The target was a CENP-V/GFA domain-containing protein from Pseudomonadota.

Target sequence: MNYKGSCHCGRVAFEVEGEIGEALACNCSICQRKGSLLWFVPREKFHLLTPEDAASSYMFNKHAIKHRFCPVCGMHPYGEGTDPKGNAMAAINIRCIEGIELSAIPVRHYDGRAL

Starting binder sequence: GLSREEIAYNMRMWILFRIYYLRAQGEKPDFETVRREAERYFVRVLTEDGVSESRVREILRLVMNSLRPFFQ

Structure prediction before any mutation:
């Protein structure tokens, strides 16, 4: 399945290939504030349609994943990082994907505050 | 230095990337294999930042236990 998505104003736009099986909702400090529903894909399945520098980045420490956001409209379309083996990954905020029924997608809730 | 919460968050996100990468390749993630991969990686990178090996292993044990449902 090929999906297209963007921030609200279109400044950060992407396409992604794959099947959305489930989305992750984490309640940690940053995830709670963002409200993102995350779909994890290998980075090679994710392609920006807009310039890389159109998005800004936030990392709350040097080992955190890179949270990518639109500095104009404030939406958070995706994050990026690697696994422990060095494989590049993207975390897609499916709230930014066009034409999908969010209520039809299973959400796994993870308690990120329990440790 | 990094707090326990920051270390745990970093571990969770990188391990979740590993779990979902393996699933995308059609593989079933194995708990002990992923734990060993994560231990090797985080002992190396966090001790370079001054976190003791024993503290890395302690936090990783807690994180892995919290992620056990993701291996089913």
């Amino acid at each position: 399945m090929n999906y297209k998505g963007s921030c609200h104003c279109g400044r950060v736009a992407f396409e992604v290939e794959g099947e959305i099986g489930e989305a992750l909702a984490c309640n940690c400090s940053i995830c709670q504030r963002k409200g993102s529903l995350l779909w994890f894909v290998p980075r090679e399945k994710f392609h920006l349609l807009t310039p890389e520098d159109a998005a800004s980045s936030y990392m709350f420490n040097k080992h955190a994943i890179k949270h990518r956001f639109c500095p104009v409209c404030g939406m958070h379309p995706y994050g990026e990082g690697t696994d422990p083996k060095g494989n590049a990954m993207a975390a897609i905020n499916i709230r930014c994907i066009e034409g999908i029924e969010l209520s039809a997608i299973p959400v796994r809730h993870y308690d990120g505050r329990a440790l | 230095g990094l707090s326990r919460e920051e270390i745990a968050y970093n571990m969770r996100m990188w391990i979740l990337f590993r779990i979902y990468y393996l699933r995308a390749q059609g593989e079933k993630p194995d708990f002990e294999t992923v734990r060993r991969e994560a231990e090797r990686y985080f002992v190396r990178v966090l001790t370079e930042d001054g976190v003791s090996e024993s503290r890395v292993r302690e936090i990783l044990r807690l994180v892995m236990n919290s992620l056990r449902p993701f291996f089913q």

All structures and binding effects described here were predicted by computation, and none was measured.

With M to F at position 13, the first candidate was predicted to bind the target more avidly. On the binder's first helix, methionine had rested against the target's F40 and I65. Phenylalanine kept both and also reached C31 and L38, suggesting that the broad, rigid ring filled this hydrophobic patch better. This candidate became the baseline.

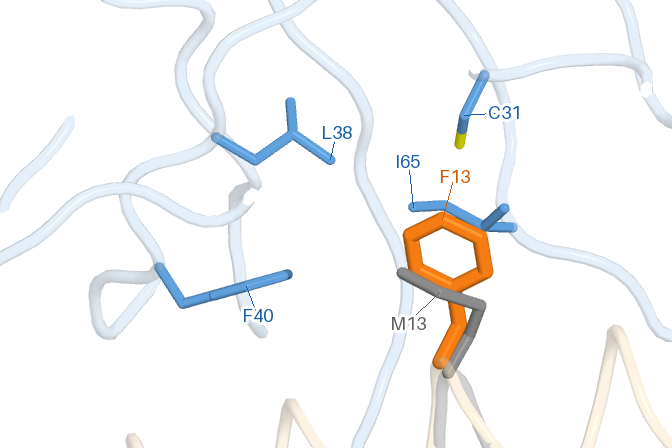
M to F at position 13 is shown with the old side chain gray, the new one orange, and target residues C31, L38, F40 and I65 blue. Dashes in these pictures mark polar contacts in a single prediction; some don't hold up in repeat predictions, and the text doesn't count them.

Together, F to L at position 17 and R to D at position 18 rendered the binder far less potent in predicted binding. Leucine lost the ring's contacts with the target's I65, E80 and A91. Next door on the first helix, arginine's salt bridge to target D83 gave way to two neighboring negative charges, although aspartate found a bridge to target K85. Either edit could have caused the loss, and neither was kept.

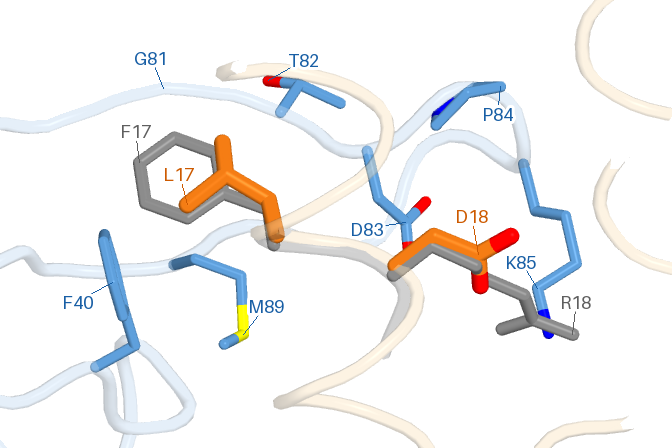
F to L at position 17 and R to D at position 18 appear with target F40, D83, K85 and M89.

The candidate with N to Y at position 10 and R to S at position 12 was expected to bind about as tightly as the baseline. Tyrosine hydrogen-bonded to the target's H63 in place of N61. Serine preserved a hydrogen bond to target Y110 but no longer reached G112. These first-helix edits were set aside.

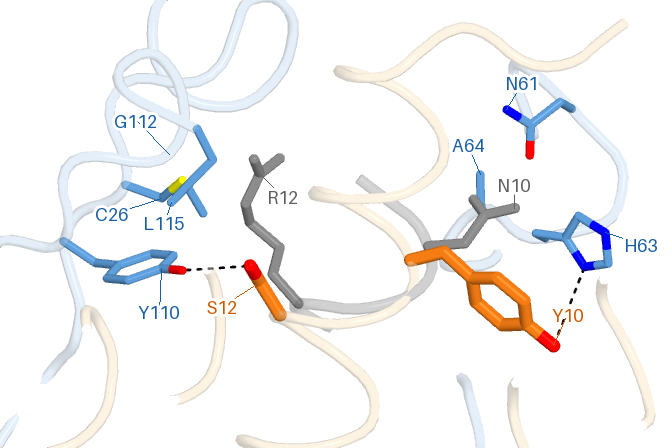
N to Y at position 10 and R to S at position 12 appear with target N61, H63, Y110 and G112.

With F to R at position 13 and S to A at position 66, the modelled binder bound less avidly. Of the ring's target partners, arginine retained only I65, plausibly because a charged group suited the hydrophobic patch poorly. On the third helix, alanine lacked the hydroxyl that had bonded to target Y110. The two effects could not be separated, and the baseline stood.

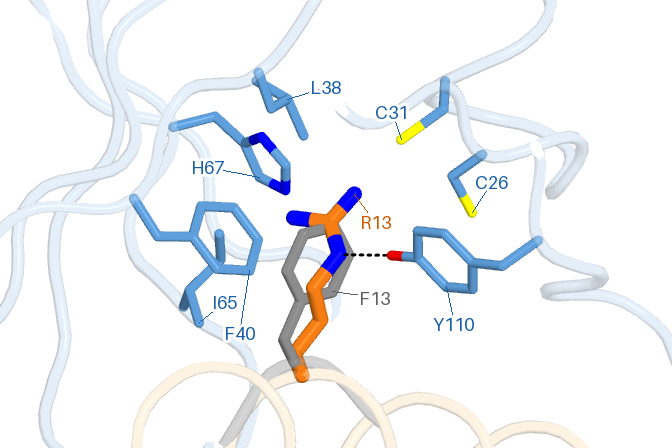
F to R at position 13 is drawn among target C31, L38, F40 and I65.

Y to D at position 21 made the binder much less potent in computed binding. From the first helix, tyrosine had touched the target's P42, N87 and M89. Aspartate kept only M89 and brought a negative charge near target D83, so lost packing and repulsion probably both contributed. The edit was dropped.

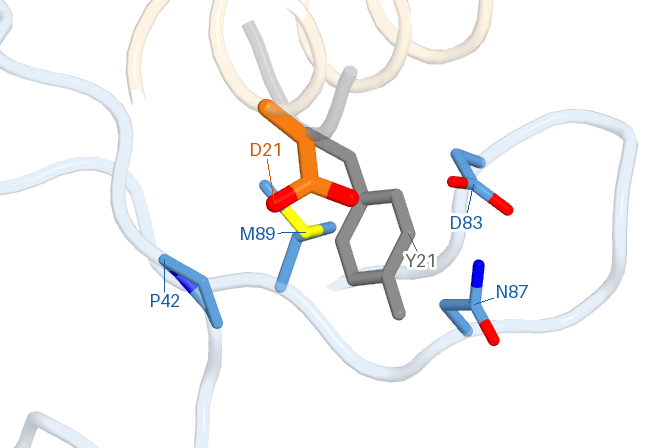
Y to D at position 21 is shown with target P42, D83, N87 and M89.

The complex carrying R to E at position 23 and A to L at position 38 was predicted to be far less tight than the baseline. The first-helix arginine had formed a salt bridge with the target's E22, despite lying near its positive R108. Glutamate made no lasting contact, while leucine on the second helix settled against target P84. The lost bridge was a plausible but unisolated cause, and both edits were discarded.

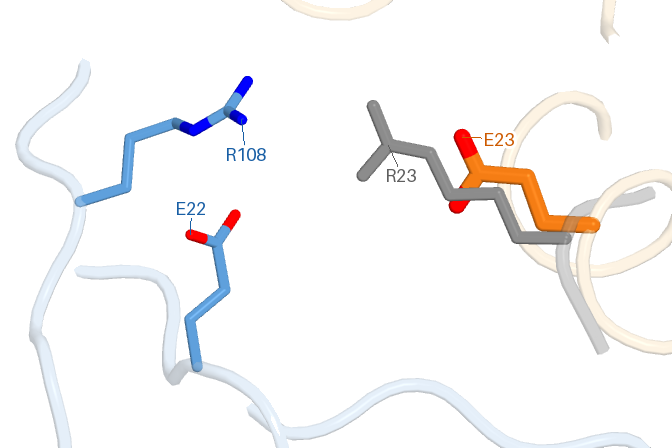
R to E at position 23 appears with target E22 and R108.

With E to Q at position 6 and W to Q at position 14, the binder was expected to bind more avidly. Position 6 stayed against the target's F60 but left N61. Tryptophan had leaned on target T82 and P84, whereas glutamine touched P84 and hydrogen-bonded to the T82 backbone. An amide may have suited that backbone better than a bulky ring, though neither first-helix edit was tried alone. Both entered the new baseline.

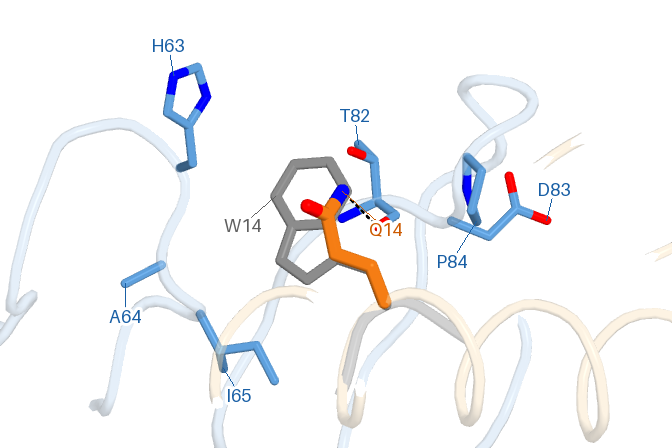
W to Q at position 14 is drawn beside target T82, D83 and P84.

R to K at position 23 left the binder's predicted potency about the same. Lysine lost the salt bridge to target E22 and remained near R108. That bridge therefore seemed dispensable, pointing to charge reversal or the accompanying leucine as the problem in the earlier glutamate candidate. Arginine stayed.

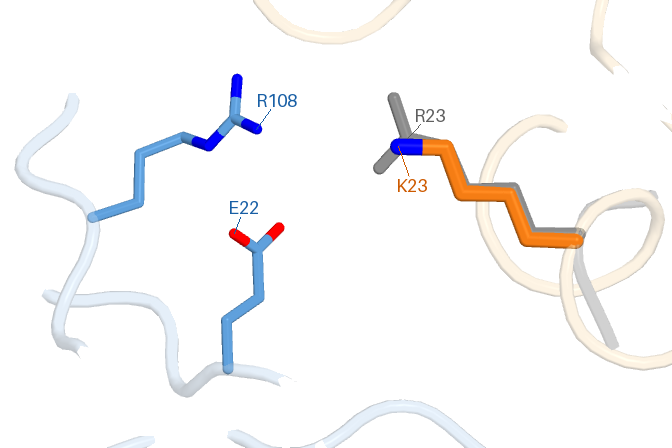
R to K at position 23 is shown with target E22 and R108.

The candidate with N to E at position 10 was computed to bind about as tightly as the baseline. Glutamate preserved the hydrogen bond to target N61 and the contact with H63, and added one with A64. Either polar side chain apparently served, and asparagine was retained.

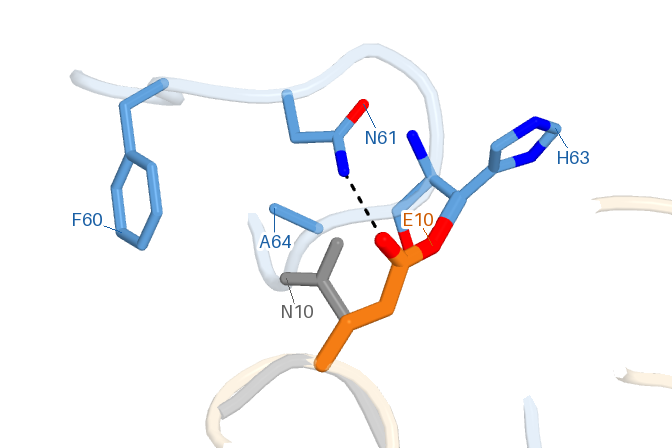
N to E at position 10 appears beside target N61, H63 and A64.

With A to V at position 24, the binder was predicted to bind much as before. Both side chains met the target's P42 from the first helix, so the extra bulk found no new partner. The edit was not carried forward.

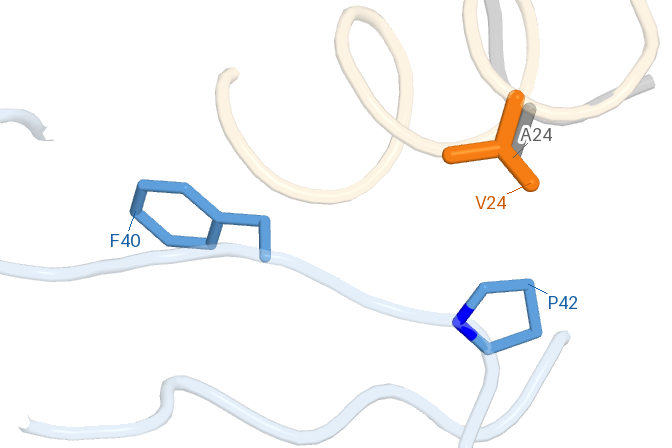
A to V at position 24 is drawn with target F40 and P42.

E to R at position 37 rendered the modelled binder neither clearly more nor less potent. This second-helix position kept its contact with target K85 and gained P84. Reversing a charge beside lysine might seem costly, but the glutamate had formed no salt bridge there, which may explain the tolerance. The baseline was unchanged.

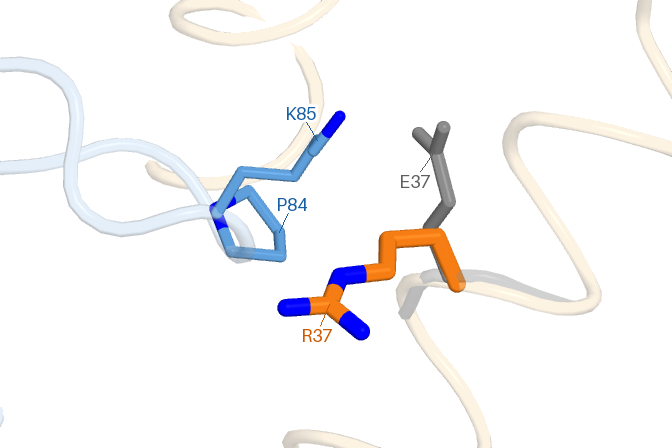
E to R at position 37 is shown near target P84 and K85.

The complex with Y to V at position 9 and V to H at position 45 was expected to be about as tight as the baseline. On the first helix, valine kept the target's C28 and F60 but lost I30 and the hydrogen bond to H67. On the second, histidine made fuller contact with target H63, while the binder's E5 gained a hydrogen bond to target S29. Gains may have offset losses, and neither edit was adopted.

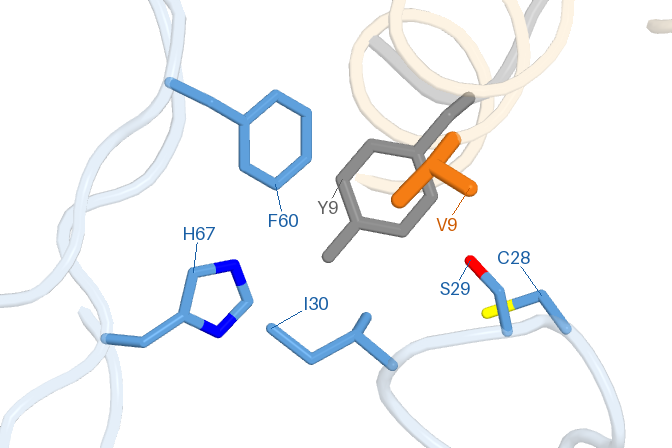
Y to V at position 9 appears among target C28, I30, F60 and H67.

With R to L at position 4, computed binding remained roughly as before. Arginine had only grazed the target's L115, and leucine lay more fully against it. This hydrophobic contact near the start of the first helix brought no evident benefit, so arginine remained.

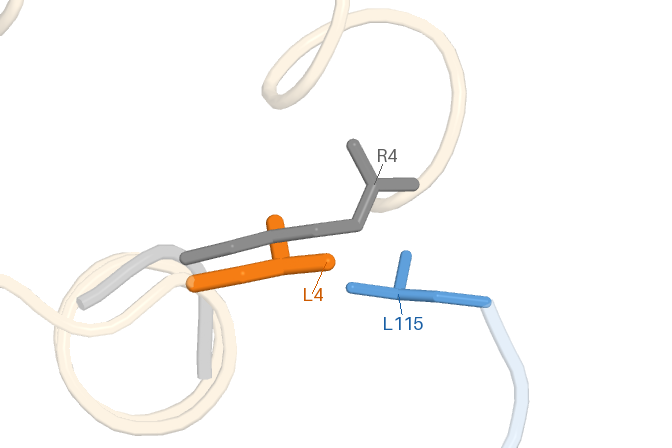
R to L at position 4 is drawn beside target L115.

N to L at position 10 and Y to E at position 21 made the binder less potent in predicted binding. Leucine could not keep the hydrogen bond to target N61, and glutamate lost target P42 while retaining N87 and M89. The earlier aspartate result cast suspicion on the missing tyrosine, although leucine could have contributed. Both edits were dropped.

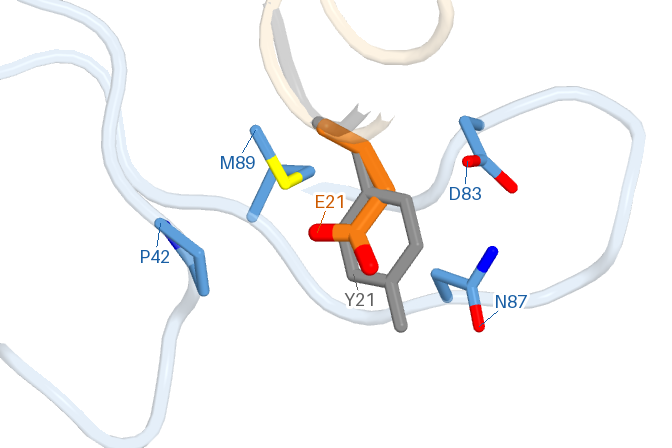
Y to E at position 21 is shown with target P42, D83, N87 and M89.

The candidate with Y to E at position 41 was predicted to bind about as tightly as the baseline. Glutamate still touched the target's P84 from the second helix. The binder's Q14 lost its hydrogen bond to target T82, a reason to doubt that this bond alone explained the earlier gain. Tyrosine was kept.

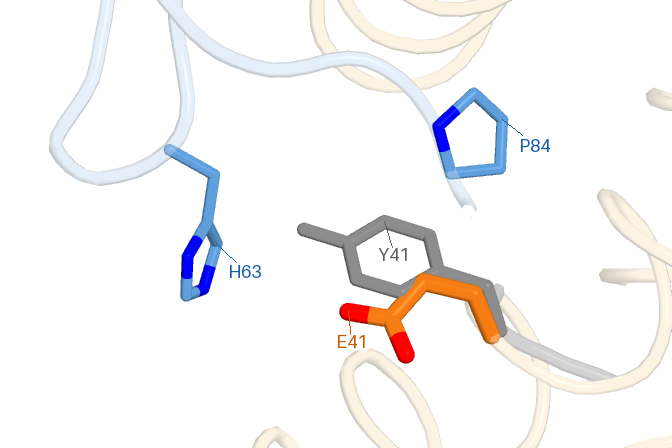
Y to E at position 41 appears with target H63 and P84.

With F to L at position 17 and L to D at position 62, the binder was expected to bind much as before. Leucine at 17 again lost the target's E80 and A91 but this time held I65, while aspartate on the third helix only brushed target L115. This implicated R to D at position 18 in the earlier large loss, although the baselines differed. Neither edit was taken up.

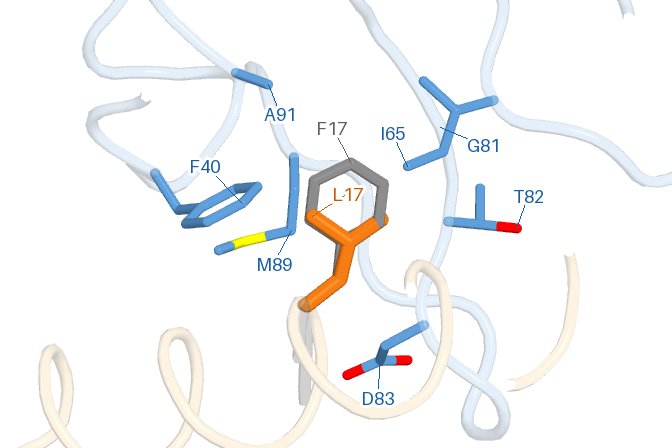
F to L at position 17 is drawn among target F40, I65, M89 and A91.

The best design combined M to F at position 13, E to Q at position 6 and W to Q at position 14. It was predicted to bind far better than the starting binder, with a confidently modelled interface.

Final binder sequence: GLSREQIAYNMRFQILFRIYYLRAQGEKPDFETVRREAERYFVRVLTEDGVSESRVREILRLVMNSLRPFFQ

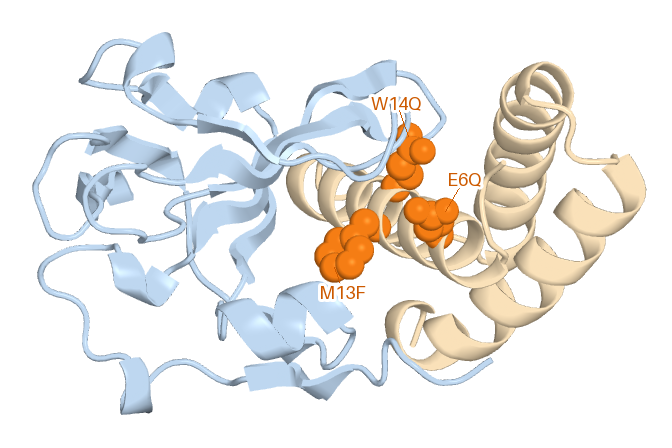
The whole final complex shows the target in pale blue and the binder in pale orange, with side chains that differ from the start as orange spheres.

Overall, the predictions favored an interface carried by the binder's first helix. They preferred phenylalanine at 13 against the target's C31, F40 and I65, and tyrosine at 21 against its P42, N87 and M89. They accepted either hydrophobic residue tried at 17, appeared to favor arginine at 18 opposite target D83, and rewarded glutamines at 6 and 14 as a pair. The edits tried at binder positions 4, 24, 37 and 41 made little difference, as did glutamate at 10 and lysine at 23. The clearest thing to avoid was an acidic replacement for the ring at 21. Less certainly, because they came in paired edits, the predictions also argued against arginine at 13 and negative charge at 18 or 23.